Side-chain replacements in a minibinder against a YdhG-like protein

The binder covers a mixed surface on its target, a YdhG-like domain-containing protein from Alphaproteobacteria. Leucine, methionine and tyrosine side chains lie among exposed loop backbone, several lysines and arginines, and an aspartate. The binder is a helical minibinder of 81 residues. All structures and binding effects described here are computed, not measured.

Target sequence: MAEAIGTFDQIVALAPRHEAVLRALRALALALHPGLVEVSRPGDRAVSWGWGSKKLSEAYACALPYRDHVNLAFYRGADLLDPEGLLRGTGKAMRHVPLTAPEQVDAPAIRALLVAAREERRHALRLDAATA

Starting binder sequence: MPRLTLNEKFYLVADLVTDFVDANIEDENIEEADEYVSAFARAVVDGDLDRADDLLAAIARHVGPDAVARAERFRRRVLGE

Each trial is compared with the baseline, the best design so far, which at first is the starting binder. Replacements always refer to the binder.

1. Q: Are E8D and D22Y together predicted to damage binding? A: They are, severely. In the binder's first helix, Glu8 forms a salt bridge with target Arg67, while Asp22 hydrogen-bonds to the backbone of target Lys92, Ala93 and Met94. The variant cannot be placed reliably on the target. A shorter acid may miss the arginine, and tyrosine may fit poorly against that backbone, but the effects are not separated.

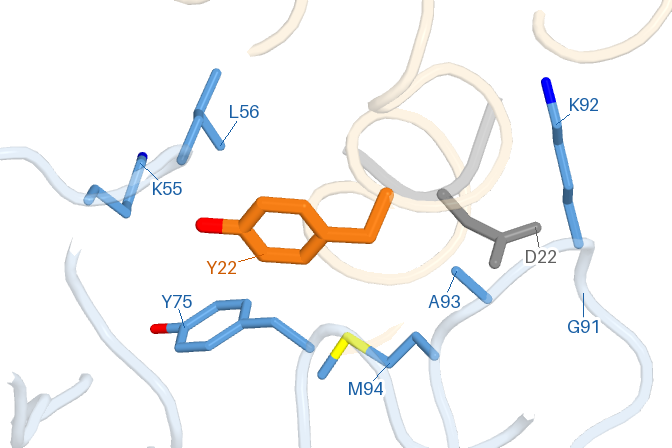
D22Y near target Lys92, Ala93 and Met94, with the old side chain gray, the new one orange and target residues blue. These views use one predicted model apiece and draw its polar contacts as dashes; some don't hold up in repeat predictions, and the text doesn't count them.

2. Q: Relative to the baseline, is the variant with I25E and I30V a tighter or a looser binder? A: Much looser, by prediction. Binder Ile25, in a loop, rests against target Leu56 and Arg76, and binder Ile30, in the second helix, also meets that leucine. No dependable bound arrangement emerges. Adding a charge and trimming a hydrophobic side chain could each weaken this packing.

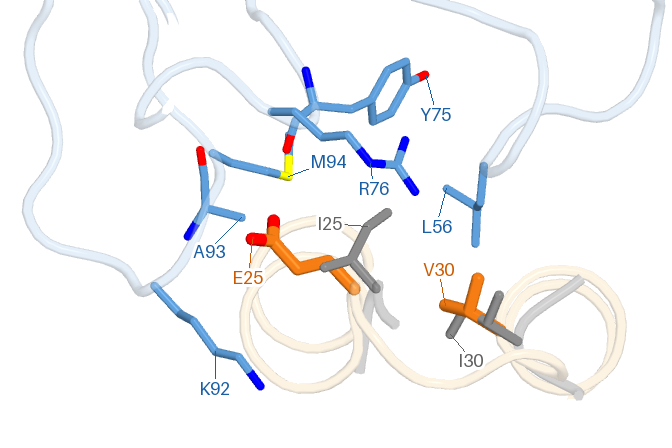
I25E and I30V laid onto the earlier design's pose, near target Leu56, Tyr75 and Arg76.

3. Q: Would I25E alone hurt how the binder sticks? A: Yes, it is predicted to hurt badly. The binder again finds no convincing position, so this replacement is damaging even without I30V. Glutamate could in principle pair with target Arg76, but that apparently does not repay the loss of a hydrophobic side chain beside target Leu56.

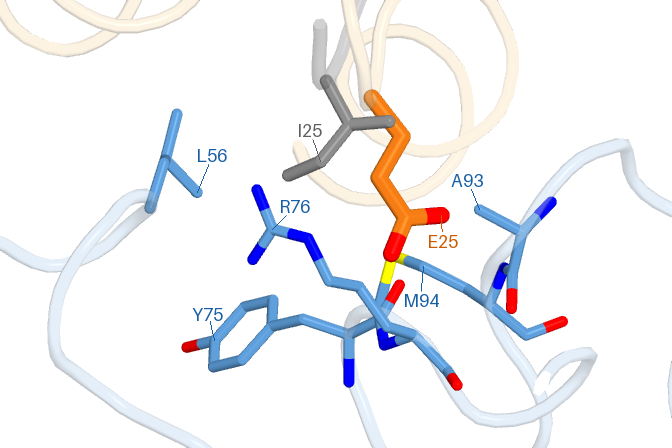
I25E laid onto the earlier design's pose, near target Leu56, Tyr75 and Arg76.

4. Q: Would you expect E8Y with S38I to destabilise the complex? A: Yes, the modelled complex is greatly destabilised. Tyrosine cannot reproduce the salt bridge from binder Glu8 to target Arg67. In the binder's second helix, isoleucine lacks the hydroxyl with which Ser38 hydrogen-bonds to target Asp44. Either loss might matter, and the variant's own contacts are too uncertain to read.

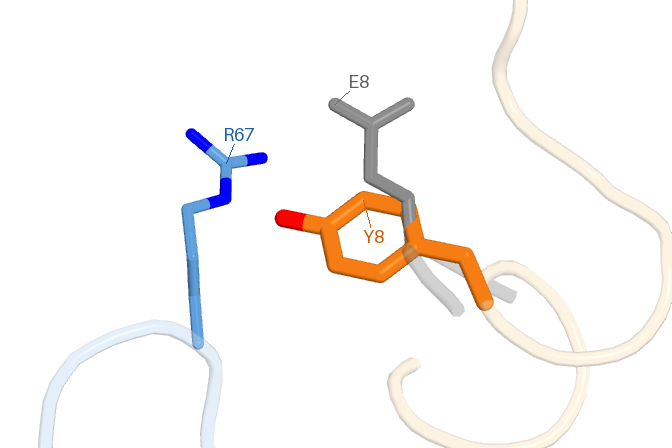
E8Y laid onto the earlier design's pose, beside target Arg67.

5. Q: Would the variant with I25W and R51D bind less well than the baseline? A: Yes, far less well in the prediction, with no clear docking position. Tryptophan is hydrophobic but may be too bulky where binder Ile25 meets target Leu56 and Arg76. Binder Arg51, in the third helix, only grazes target Met1, though reversing its charge could also contribute.

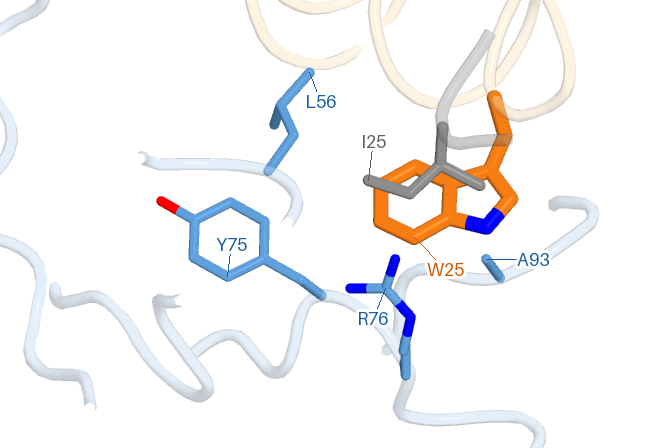
I25W near target Leu56, Tyr75, Arg76 and Ala93.

6. Q: How would you rate Y11A with T18D as a change to binding? A: Harmful, according to the model. Binder Tyr11, in the first helix, lies against target Tyr66 and Arg67 and hydrogen-bonds to the latter's backbone, whereas alanine just brushes Tyr66. Binder Asp18 touches target Met94 as threonine did, but puts a charge beside a nonpolar group. Binder Arg42 gains a salt bridge with target Asp44, while binder Glu8 and Asp15 lose their bonds to target Arg67 and Tyr66. Losing the aromatic ring is a plausible cause, though it is not isolated.

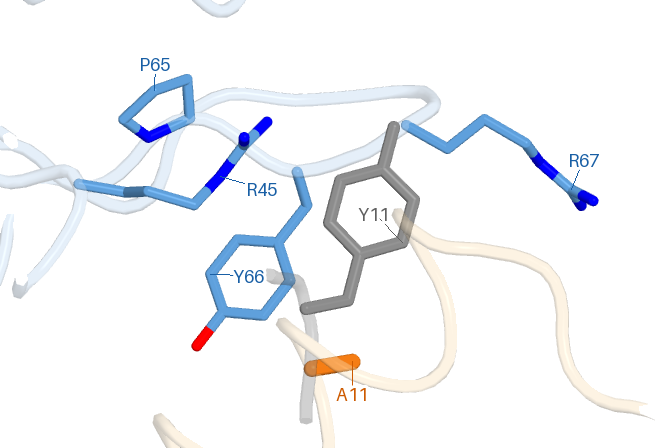
Y11A near target Arg45, Pro65, Tyr66 and Arg67.

7. Q: Do N7P and Y11L damage binding to the target? A: They do; predicted binding suffers heavily. Binder Asn7 hydrogen-bonds to target Arg45, which proline's side chain cannot do, and proline may also disturb the first helix. Leucine at position 11 offers the target's Tyr66 and Arg67 neither a ring nor a hydroxyl. With no trustworthy complex to inspect, both explanations remain open.

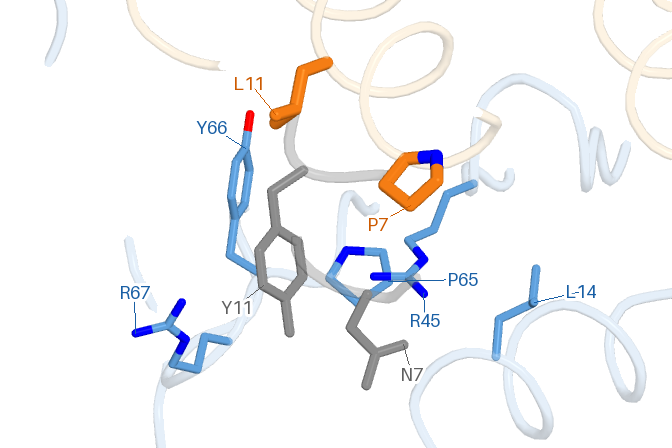
Y11L and N7P laid onto the earlier design's pose, near target Arg45, Tyr66 and Arg67.

8. Q: Do A14P and E26T make a tighter or a looser binder than the baseline? A: A looser one, as computed. Binder Pro14 keeps alanine's contact with target Tyr66 and adds target Leu64, but proline within a helix removes a backbone hydrogen bond and may strain it. In the binder's loop, Thr26 gives up glutamate's salt bridge with target Arg76 and finds no lasting partner. Neither replacement can be blamed alone.

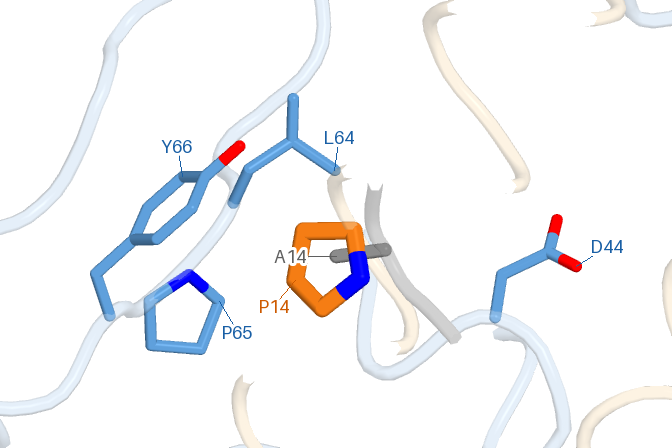
A14P near target Asp44, Leu64, Pro65 and Tyr66.

9. Q: Would I25G hurt the binder's hold on the target? A: Yes, a large loss is predicted. Glycine removes the side chain that met target Leu56 and Arg76 and makes the loop more flexible, and the binder's placement becomes uncertain. Together with the glutamate and tryptophan variants, this suggests that the starting design needs a medium-sized hydrophobic residue here.

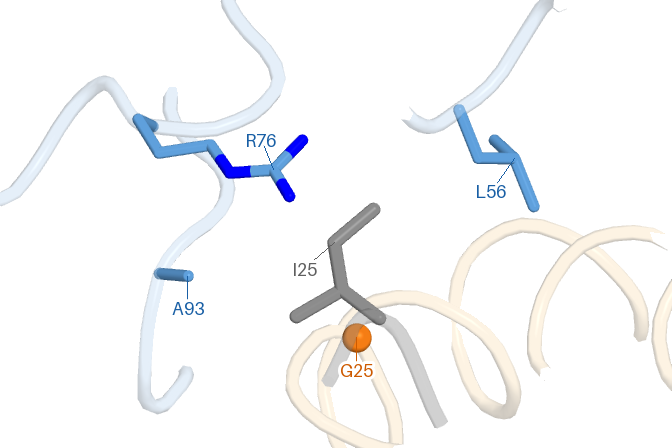
I25G near target Leu56, Arg76 and Ala93.

10. Q: Would you expect N7H with D22E to destabilise the complex? A: Yes, it is predicted to be much less stable, and no reliable arrangement is found. Glutamate keeps the charge of binder Asp22, but its extra length may spoil the hydrogen bonds to the target backbone from Lys92 to Met94. Histidine at position 7 may also suit target Arg45 less well than asparagine does.

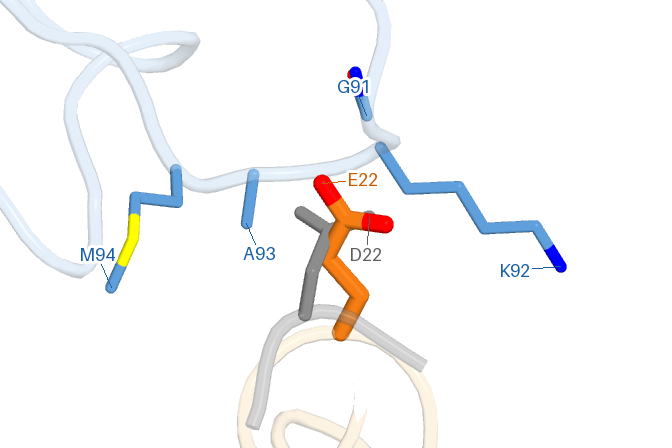
D22E near target Gly91, Lys92, Ala93 and Met94.

11. Q: Would the L12A variant bind less well than the baseline? A: No, it is predicted to bind better. Neither leucine nor alanine at this first-helix position keeps in contact with the target. Elsewhere, binder Ile25 trades target Leu56 for Tyr75, and binder Glu8 loses its salt bridge with target Arg67. These contacts do not explain the gain. L12A is carried forward into the baseline.

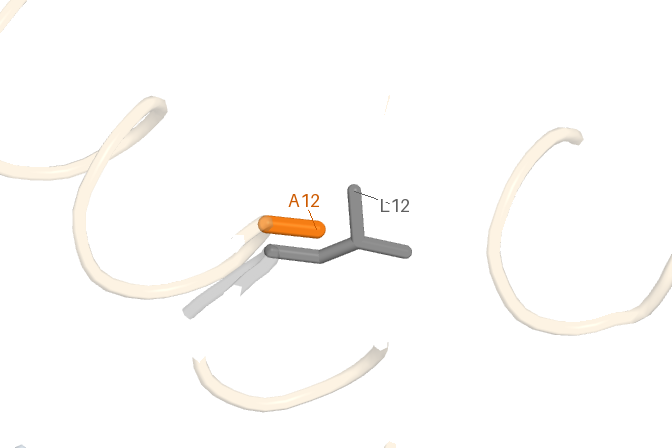
L12A, with no target residue close enough to be drawn.

12. Q: How would you rate N7D with E31D? A: Beneficial to predicted binding. Binder Asp7 turns a hydrogen bond with target Arg45 into a salt bridge. In the second helix, Asp31 keeps glutamate's hydrogen bonds to the backbone of target Lys55, Leu56 and Ser57 and to the Ser57 side chain. Binder Phe10 and Val13 now meet target Asp44, and binder Phe20 meets target Leu56, although binder Glu26 and Ser38 lose their polar links. Better charge pairing and a closer approach may both help. Both replacements join the baseline.

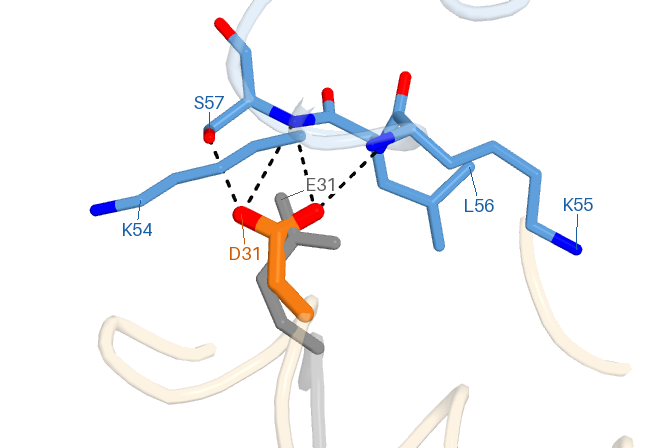
E31D near target Lys54, Lys55, Leu56 and Ser57.

13. Q: Do D7Y and A14E damage binding? A: They do; computed binding suffers. Binder Tyr7 leans on target Arg67 in place of the salt bridge with target Arg45. Binder Glu14 gains a hydrogen bond to target Tyr66 but lacks the contact that alanine now has with target Leu64. Binder Phe10 and Val13 also leave target Asp44. The new contacts apparently fail to compensate for the lost charge pair and close packing.

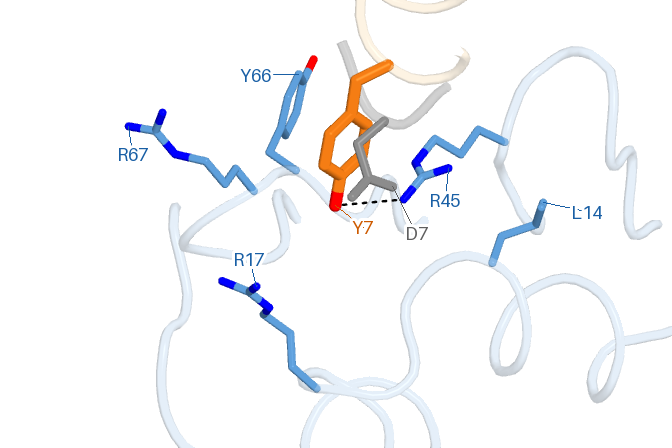
D7Y near target Arg45, Tyr66 and Arg67.

14. Q: Relative to the baseline, is the variant with D22L and E26P tighter or looser? A: Tighter, by prediction. Binder Leu22 gives up aspartate's backbone hydrogen bonds and nestles against target Tyr75, Ala93 and Met94, a suitably hydrophobic patch. The binder shifts, and its Asp19 now bonds to the backbone that Asp22 held. Binder Glu8 takes over from Tyr11 at the backbone of target Arg67. Position 26 has no persistent target contact before or after, though proline may stiffen the loop. The credit cannot be divided, and both replacements are carried forward.

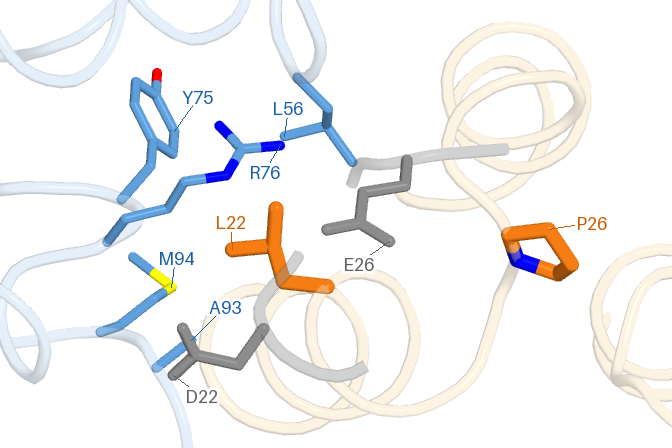
D22L and E26P, with the old binder laid onto the new pose, near target Tyr75, Arg76, Ala93 and Met94.

15. Q: Would F10H with S38A hurt how the binder sticks? A: Yes, it is predicted to hurt greatly. In this baseline, binder Phe10 lies against target Asp44, and binder Ser38 hydrogen-bonds to target Glu3 and Asp44. Neither new residue stays in touch with the target, and binder Asp7 loses its salt bridge with target Arg45. Together the replacements seem to loosen this whole side of the interface.

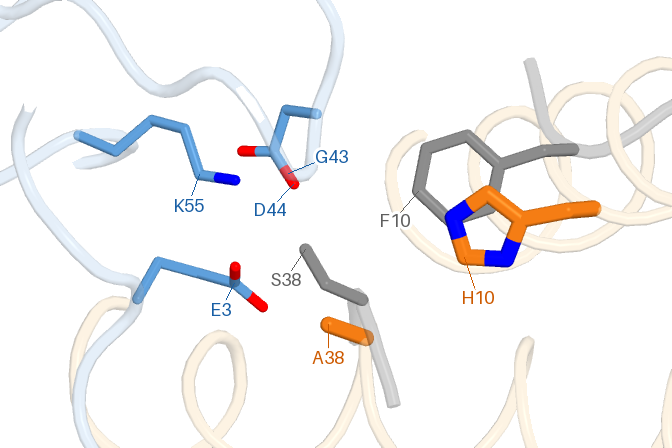
S38A and F10H near target Glu3, Gly43, Asp44 and Lys55.

16. Q: Would you expect T5S with T18L to destabilise the complex? A: No, modelled stability stays about the same. Binder Thr5, in a loop, has only a glancing contact with target Arg67 to lose. Binder Leu18 meets target Leu56 and Met94 just as threonine does, so that nonpolar patch appears to accept either. Neither replacement is kept.

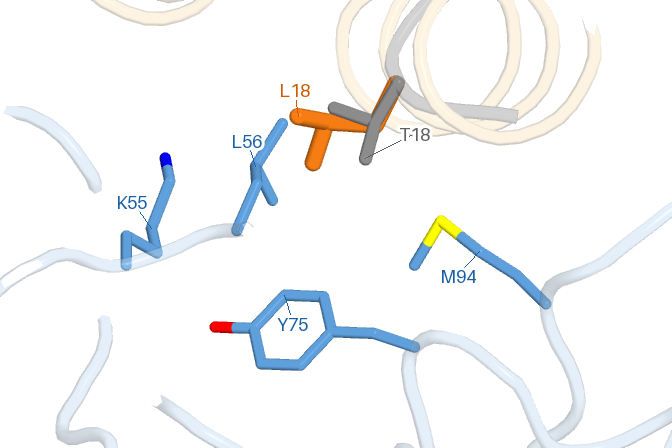
T18L near target Lys55, Leu56, Tyr75 and Met94.

17. Q: Would the D19Y variant bind less well than the baseline? A: Yes, far less well, the model predicts. Binder Asp19, in the first helix, hydrogen-bonds to the backbone of target Lys92, Ala93 and Met94. With tyrosine there, no well-defined complex emerges. A compact carboxylate can accept bonds from neighbouring backbone amides in a way that a bulky phenol probably cannot.

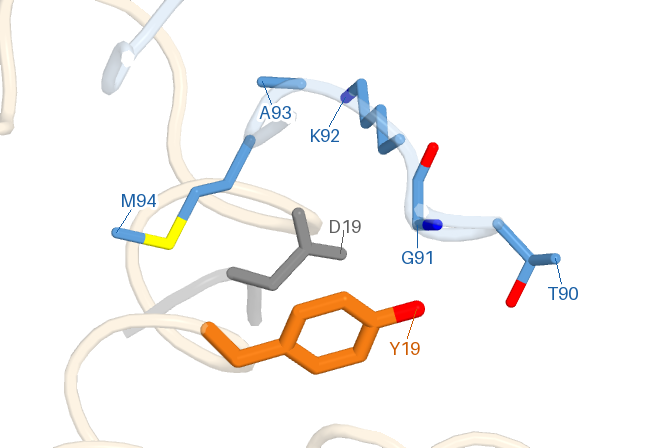
D19Y near target Gly91, Lys92, Ala93 and Met94.

18. Q: How would you rate L22K with D31E? A: Very harmful to predicted binding, leaving the binder's position unresolved. Lysine brings a charge to the patch formed by target Tyr75, Ala93 and Met94. Glutamate lengthens the side chain that hydrogen-bonds to target Ser57. Because earlier baselines tolerate Glu31, lysine is the likelier cause, but the shifted binder may also need the shorter acid.

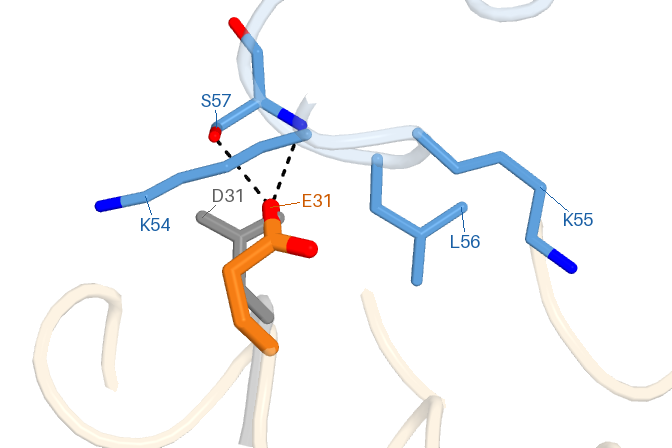
D31E near target Lys54, Lys55, Leu56 and Ser57.

The best design overall is the one from trial 14. It carries N7D, L12A, D22L, E26P and E31D, and is predicted to bind far better than the starting binder, with a confidently modelled interface.

Final binder sequence: MPRLTLDEKFYAVADLVTDFVLANIPDENIDEADEYVSAFARAVVDGDLDRADDLLAAIARHVGPDAVARAERFRRRVLGE

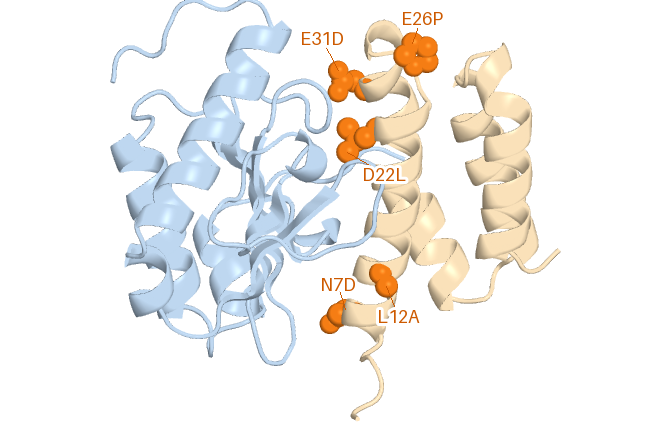
The whole final complex, with the target pale blue, the binder pale orange and side chains that differ from the start as orange spheres.

Against this target, the predictions favor short acidic side chains around a hydrophobic centre. Binder Asp7 pairs with target Arg45, binder Asp19 holds the target backbone from Lys92 to Met94, and binder Asp31 and Asp34 engage target Ser57 and Lys55 respectively. Between them, binder Thr18, Val21 and Ile30 cover target Leu56, while binder Leu22 sits against target Tyr75 and Met94. Leucine serves about as well as threonine at position 18.

The predictions also favor keeping binder Tyr11, which lies along target Leu64, Pro65 and Tyr66 and hydrogen-bonds to the backbone of target Arg45 and Pro65. Around target Asp44, they favor the binder's aromatic Phe10 together with the hydroxyl of Ser38. Alanine is preferred to leucine at position 12, for reasons the contacts do not show.

The clearest things to avoid are tyrosine at binder position 19 and, as tested in the starting design, glutamate or glycine at 25. Paired replacements argue less directly against proline in the first helix, lysine at 22 and aromatic rings at 7.